The binder covers a patch of helices and loops, rich in lysine and arginine, on the bacterial small ribosomal subunit protein bS18.

Target sequence: MGRRKSCEFCAKGLDGVDYKDLKTLKKYITDRGKVLPRRITGNCAKHQRDITKAIKRARNMALLPFKID

The binder is a nanobody, numbered sequentially along its chain rather than by an antibody scheme.

Starting sequence: QVQLVESGGGLVQAGGSLRLSCGASGTIFDLIEMGWYRQASGKQRELVASIYSYGSTDYADSVKGRFTISRDNAKNTVYLQMNSLKPEDTAVYYCKATIYRDDRAYNYWGQGTQVTVSS

Computed backbone of the complex, before any changes:
């Protein structure tokens, strides 16, 4: 499928991204822990920044893994 | 270099159950998601269920509560448990894997397995 994804946070009318919502955040990292770029997620620029901040915060709280190279 | 092989399709009566399996072989790095899509005759291929790297799932509304996607990370195998099957579920079911490589998403597809639900 080559279909463009849309921003799920905009579609839900969400203002921000909760770093404790691990189920949602886990959709935006690979199995090696890399954060997916906006081009792949389809999120708007604002929510993409929010997702990245939430993932980094969750990593610091030991709720999500750091990337593996 | 990723190869996907589906199994478990067949003919089943309405109300019955089937379990689809999709084994992935080859080198899989930076997995984004695996999932099941289906295509009924004359229709577009549609998402049925997805499972992401750390176990989060999404389902099409038409299958919620009846289908369950799961993954065996040790075997790179994804399963679709289909319960309470309806004739409307009749389709070819395709396994998909999406990997992140070289700043790109690459999609790999299986050849599909037929599921036929008789009334």
């Amino acid at each position: 499928m080559g279909r463009r994804k849309s921003c799920e946070f905009c579609a839900k009318g969400l203002d921000g991204v909760d770093y404790k919502d691990l189920k949602t955040l886990k959709k935006y990292i690979t199995d090696r822990g890399k954060v997916l770029p906006r081009r792949i997620t389809g999120n708007c620029a604002k929510h993409q920044r929010d997702i990245t901040k939430a993932i980094k915060r969750a990593r610091n709280m030991a709720l999500l893994p750091f990337k593996i190279d | 270099q990723v190869q996907l092989v589906e199994s478990g399709g067949g003919l089943v009566q309405a109300g019955g159950s089937l379990r689809l399996s999709c084994g992935a072989s080859g080198t899989i790095f930076d997995l984004i998601e695996m999932g099941w899509y289906r295509q009924a005759s004359g229709k577009q291929r549609e998402l049925v269920a997805s499972i992401y790297s750390y176990g989060s799932t999404d389902y099409a509304d038409s299958v919620k509560g009846r289908f369950t996607i799961s993954r065996d990370n040790a075997k790179n195998t994804v399963y679709l448990q289909m319960n309470s099957l309806k004739p409307e579920d009749t389709a070819v079911y395709y396994c998909k894997a999406t990997i992140y490589r070289d700043d790109r998403a690459y999609n790999y597809w299986g050849q599909g397995t037929q599921v036929t639900v008789s009334s």

Every structure and binding outcome here is predicted, and none has been measured. Each variant is built on and compared with the baseline, the best design so far. The first baseline is the starting nanobody, which has no reliably modelled binding position.

## Position 54

Does Tyr54Leu, in the binder's CDR2, strengthen its hold on the target?

Result: Yes, predicted binding strengthens. Leu54 rests against target Lys26, Ile29 and Pro65, a largely nonpolar spot that plausibly suits a compact aliphatic side chain. This variant becomes the baseline.

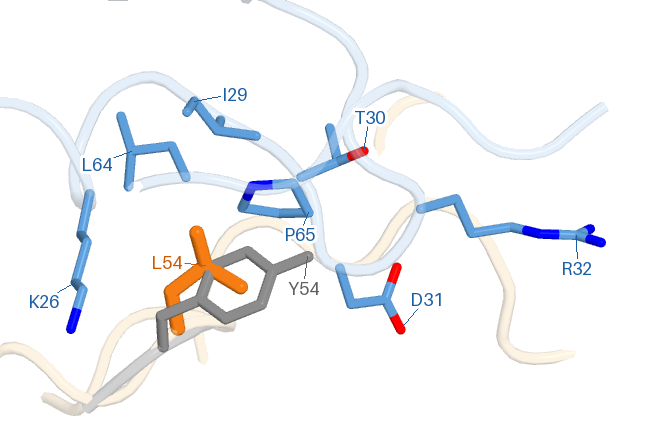
Tyr54Leu near target Lys26, Ile29 and Pro65, with the old side chain gray, the new one orange and target residues blue. The close-ups each come from a single predicted structure, whose polar contacts are dashed; the text counts only contacts that most of the models share.

## Positions 54 and 58

Can the CDR2 variant Leu54Tyr with Asp58Gly out-bind the baseline?

Result: No, it is predicted to fall short. The model no longer places the binder with confidence. Undoing the previous gain could explain this, though Asp58, which grazes target Lys27, goes too.

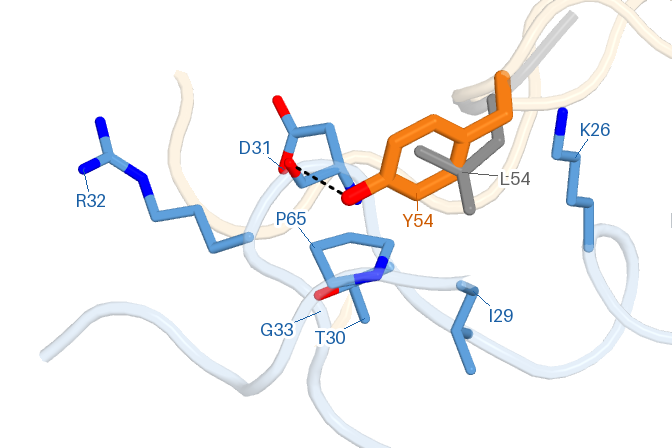
Leu54Tyr near target Lys26, Ile29 and Pro65.

## Positions 33 and 53

What happens to binding with Glu33Gly in CDR1 and Ser53Ala in CDR2?

Result: Predicted binding improves greatly. Glu33 has no persistent contact, while Gly33 brushes target Met1. Ala53 still sits against target Thr30 and Asp31, but lacks serine's hydrogen bonds to the backbone of Ile29 and Asp31. Smaller residues may allow a closer fit, though neither mutation can be credited alone. Both join the baseline.

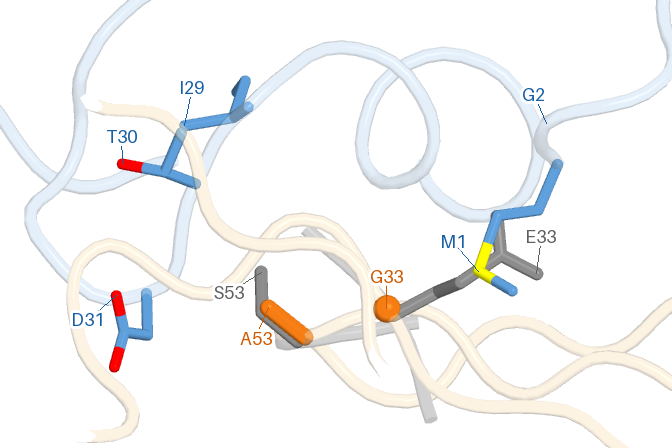
Ser53Ala and Glu33Gly near target Met1, Thr30 and Asp31.

## Positions 30 and 98

Do Asp30Gly in CDR1 and Thr98Ser in CDR3 disrupt association?

Result: No, predicted association is about the same. Binder Asp30 lies against target Thr30, Arg32 and Lys34, forming a salt bridge with Lys34 but sitting near the like-charged Asp31. Glycine trades all this for a backbone hydrogen bond to Asp31, so losses and gains may cancel. Ser98 loses a faint contact with target Met1. The baseline stays.

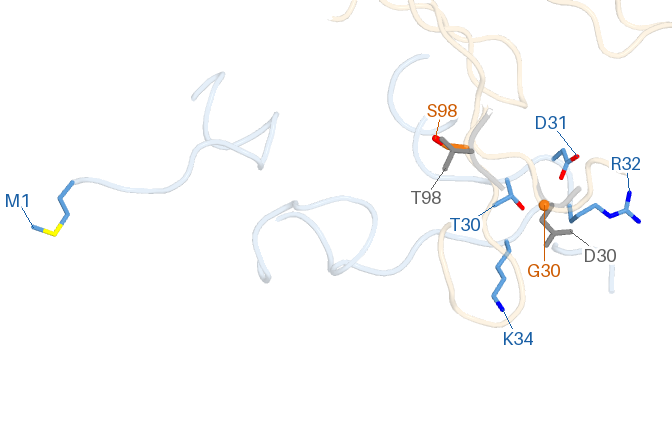
Asp30Gly and Thr98Ser near target Met1, Asp31 and Lys34.

## Positions 29 and 56

Do Phe29Met in CDR1 and Ser56Arg in CDR2 strengthen the hold?

Result: No, predicted binding is much weaker, and the binder's placement becomes uncertain. In the baseline, Phe29 leans on target Arg32, while Ser56 touches target Lys23 and hydrogen-bonds to its backbone. Arginine may be too long and too positive there, but either mutation could be responsible.

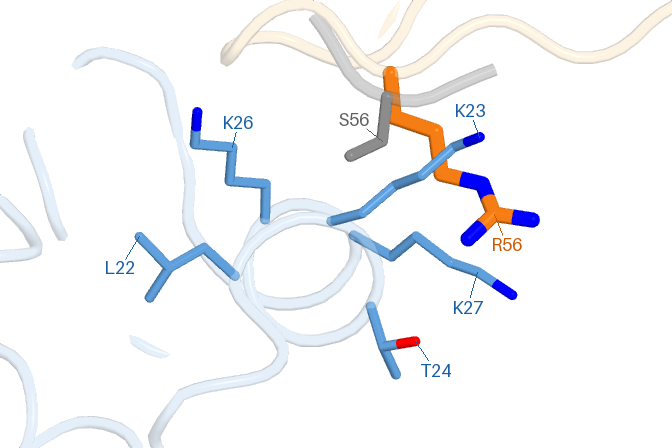
Ser56Arg near target Lys23, Lys26 and Lys27.

## Positions 31 and 33

Can the CDR1 variant Leu31Phe with Gly33Asp out-bind the baseline?

Result: No, it falls far short in the prediction. Phe31 keeps leucine's packing and backbone hydrogen bonds with target Asp31, while Asp33 loses glycine's light touch on target Met1. Such small contact changes do not explain the size of the drop.

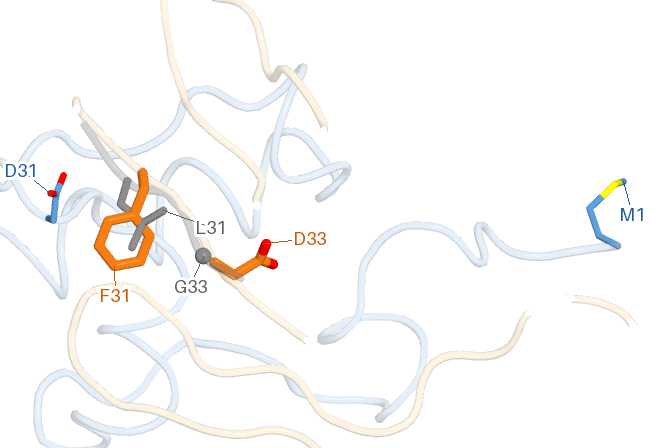
Leu31Phe and Gly33Asp near target Met1 and Asp31.

## Positions 52 and 104

What happens to binding with Tyr52His in CDR2 and Arg104Trp in CDR3?

Result: Predicted binding deteriorates sharply, leaving no dependable model of the complex. Baseline Tyr52 lies against target Met1 and Lys27, whereas Arg104 only skims target Arg39 and Ile40. Losing tyrosine's broader ring is a plausible cause, though tryptophan's bulk may also matter.

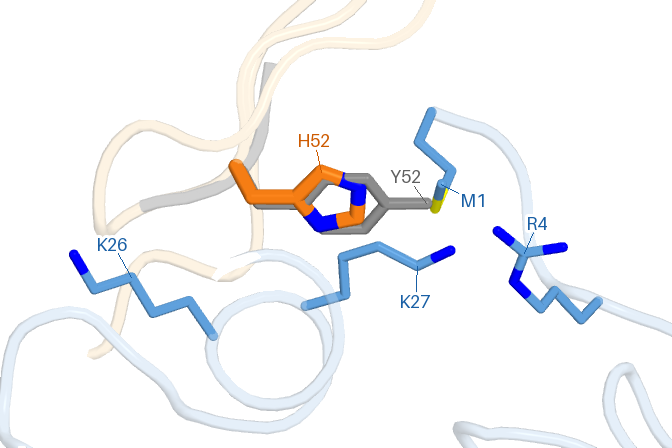
Tyr52His near target Met1, Arg4 and Lys27.

## Positions 29, 30 and 98

Do Phe29Arg and Asp30Gly in CDR1, with Thr98Ser in CDR3, disrupt association?

Result: No, association is predicted to improve. Gly30 and Ser98 behave as before, and since that pair alone ties, the gain points to Arg29, at least in their company. Like phenylalanine, it lies against target Arg32, now despite a shared charge. Arginines can stack their flat ends, but the contacts do not clearly explain the gain. All three mutations enter the baseline.

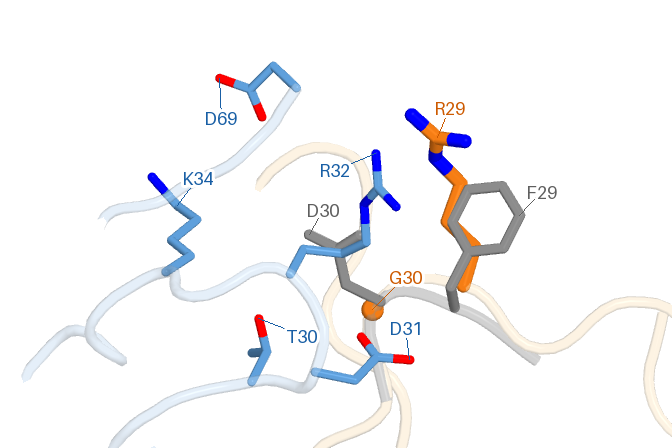
Asp30Gly and Phe29Arg near target Asp31, Arg32 and Asp69.

## Position 30

Does Gly30Asn in CDR1 strengthen the hold?

Result: No, predicted binding weakens. Asparagine keeps the backbone hydrogen bond to target Asp31, adds one to target Thr30 and nestles against Thr30 and Arg32. The extra contacts do not account for a loss; this loop may prefer glycine's backbone freedom.

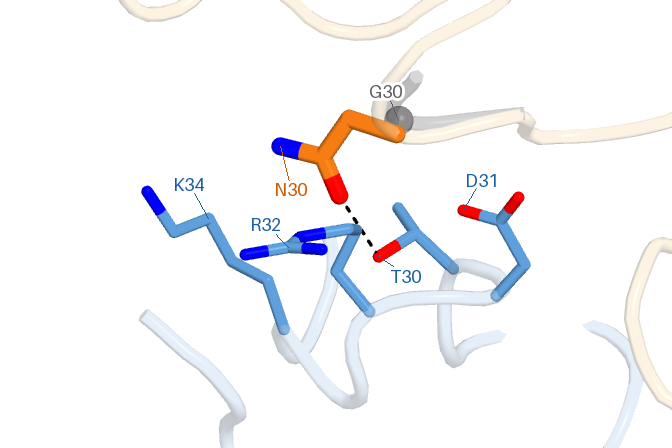
Gly30Asn near target Thr30, Asp31 and Arg32.

## Position 52

Can the CDR2 variant Tyr52Lys out-bind the baseline?

Result: No, it is predicted to fall far short. Tyrosine rests on target Lys27, which lysine hardly reaches, perhaps because their charges repel. Binder Ser56 shifts its packing from target Lys23 to Lys27, Leu54 leaves target Pro65, and Asp58 loses the salt bridge it makes with Lys27 in this baseline.

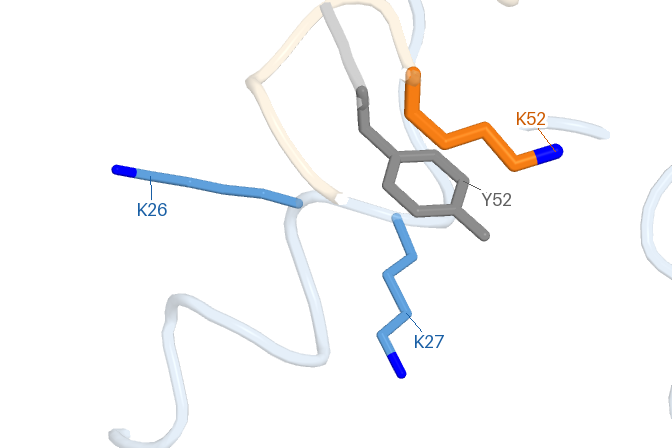
Tyr52Lys near target Lys26 and Lys27.

## Positions 52, 56 and 58

What happens to binding with Tyr52Trp, Ser56Arg and Asp58Thr, all in CDR2?

Result: Predicted binding deteriorates greatly, with no clear docking position. The variant replaces the ring on target Lys27, the serine at target Lys23 and the acid paired with Lys27. Their separate costs are unknown, although both variants carrying Ser56Arg fare badly.

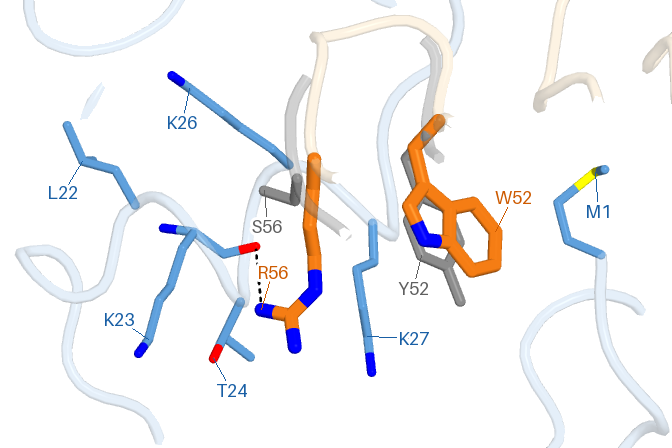
Ser56Arg and Tyr52Trp near target Met1, Lys23 and Lys27.

## Position 53

Does Ala53Lys in CDR2 disrupt association?

Result: Yes, predicted association is severely disrupted, and the binder cannot be reliably placed. Alanine fits against target Thr30 and Asp31. Lysine could in principle pair with that aspartate, but there is probably too little room.

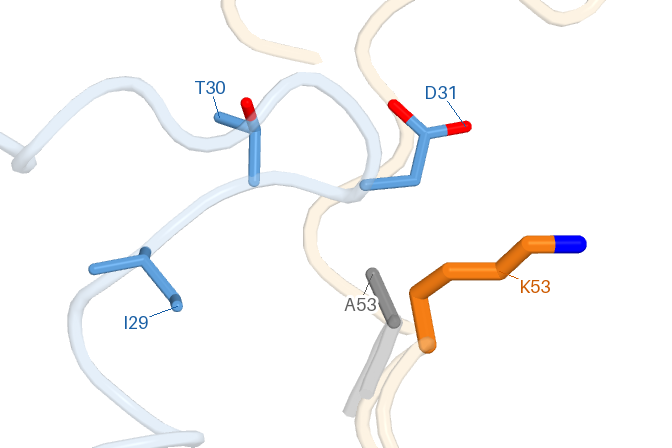
Ala53Lys near target Ile29, Thr30 and Asp31.

## Positions 32, 54 and 56

Do Ile32Leu in CDR1, with Leu54Phe and Ser56Gly in CDR2, strengthen the hold?

Result: No, predicted binding is far weaker, and the arrangement of the complex is in doubt. The mutations alter Ile32 against target Leu36, Leu54 against target Lys26, Ile29 and Pro65, and Ser56 at target Lys23. Phenylalanine may fit position 54 poorly, as tyrosine seems to, but it is not tested alone.

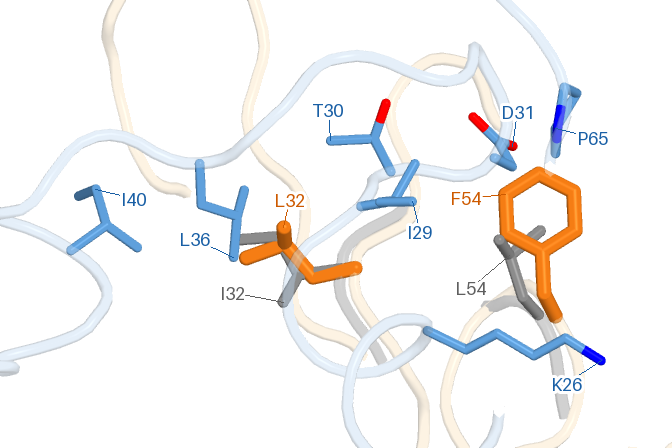
Leu54Phe and Ile32Leu near target Ile29, Leu36 and Pro65.

## Positions 28 and 104

Can the variant with Ile28Leu in CDR1 and Arg104Asp in CDR3 out-bind the baseline?

Result: Yes, it is predicted to. Arg104 has no lasting contact in this baseline, whereas Asp104 forms a salt bridge with target Arg3. Leu28, like isoleucine, just grazes target Asp31. Binder Arg29 gains a hydrogen bond to the backbone of target Asp69, and Tyr52 gains packing on target Met1 and a hydrogen bond to Arg4, while Ala53 leaves target Thr30. The charge reversal suits this basic surface, but its share of the gain is not isolated. Both mutations join the baseline.

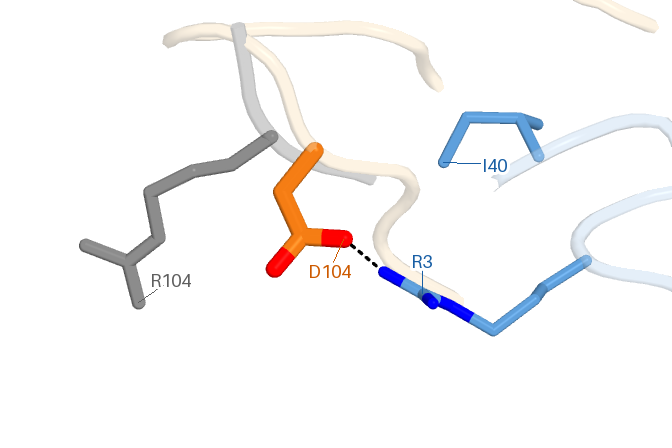
Arg104Asp near target Arg3 and Ile40.

## Positions 33, 35 and 105

What happens to binding with Gly33Asn and Gly35Tyr in CDR1 and Ala105Gly in CDR3?

Result: Predicted binding deteriorates steeply, and no trustworthy placement remains. Both baseline glycines lightly touch target Met1, so larger residues may crowd it. Ala105Gly also removes a methyl group at the contact with target Ile40. Any of these could contribute.

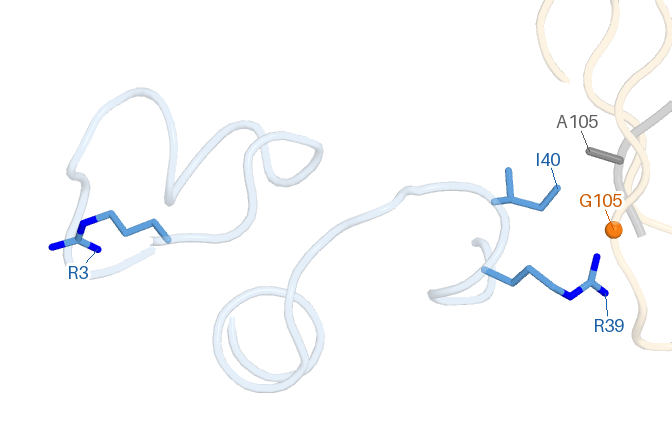
Ala105Gly near target Arg3, Arg39 and Ile40.

## Position 28

Does Leu28Tyr in CDR1 disrupt association?

Result: Yes, predicted association weakens. Tyrosine loses leucine's faint contact with target Asp31. Binder Ala53 regains target Thr30, but Arg29 loses its bond to target Asp69, and Tyr52 loses target Met1 and Arg4. This peripheral position may influence how the whole binder sits.

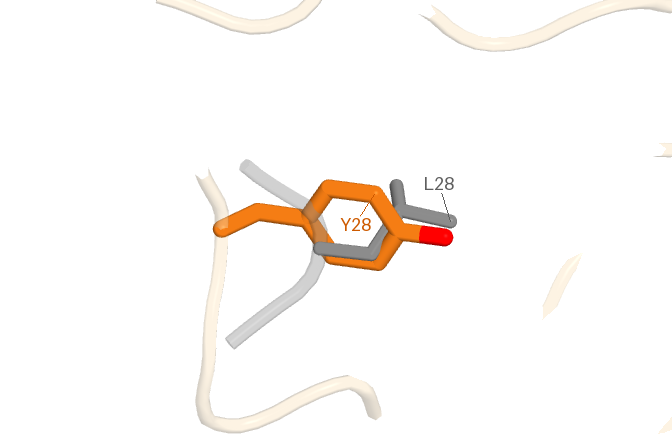
Leu28Tyr, with no target residue close enough to be drawn.

## Position 52 again

Does Tyr52Arg in CDR2 strengthen the hold?

Result: No, predicted binding is much weaker. Arginine lies along target Lys27 and hydrogen-bonds to its backbone, but gives up tyrosine's contacts with target Met1 and Arg4. Also lost are the links from binder Arg29, Leu54 and Asp58 to target Asp69, Pro65 and Lys27, respectively. As with lysine, a positive charge seems poorly suited here.

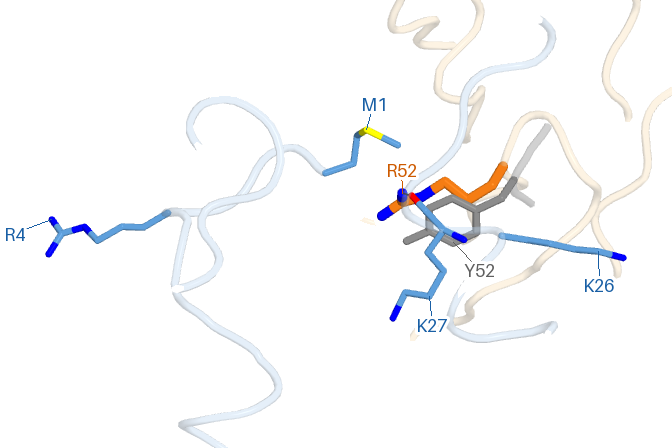
Tyr52Arg near target Met1, Arg4 and Lys27.

## What the target wants

The best design carries Ile28Leu, Phe29Arg, Asp30Gly, Glu33Gly, Ser53Ala, Tyr54Leu, Thr98Ser and Arg104Asp. It is predicted to bind far better than the start, with a confidently modelled interface.

Final sequence: QVQLVESGGGLVQAGGSLRLSCGASGTLRGLIGMGWYRQASGKQRELVASIYALGSTDYADSVKGRFTISRDNAKNTVYLQMNSLKPEDTAVYYCKASIYRDDDAYNYWGQGTQVTVSS

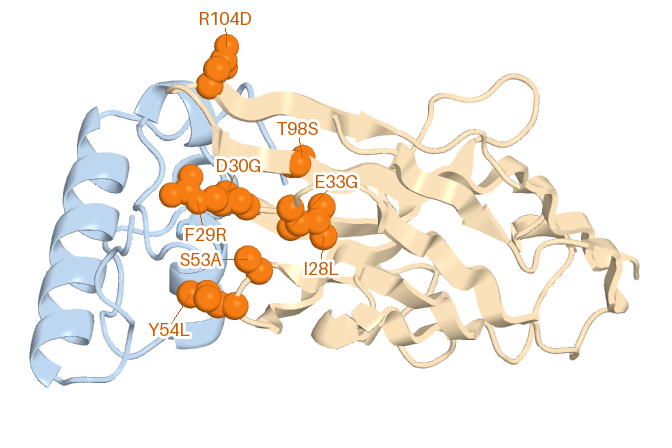
The final complex, with the target pale blue, the binder pale orange and side chains that differ from the start as orange spheres.

In the binder's CDR2, the predictions favor Tyr52 against target Met1, Arg4 and Lys27, a small Ala53 at target Asp31, and an aliphatic Leu54 at target Lys26, Ile29 and Pro65. With less direct evidence, they favor a short, polar Ser56 at target Lys23 and acidic residues at 58 and 104, facing target Lys27 and Arg3.

In CDR1, they favor Arg29 beside target Arg32 and glycines at 30 and 33. The backbone of binder positions 30 and 31 bonds to target Asp31, and Ile32 meets target Leu36. In CDR3, Ala105 touches target Ile40. Three untested CDR3 residues complete the interface: Lys96 at target Met1, Asp103 at target Arg39, and Tyr100 across target Thr30, Lys34, Leu36, Pro37 and Ile40.

The predictions argue against positive side chains at binder positions 52 and 53, tyrosine at 28 or 54, and asparagine at 30. Arginine at 56 and anything larger than glycine at 33 also look unfavorable, though these are changed only alongside other mutations.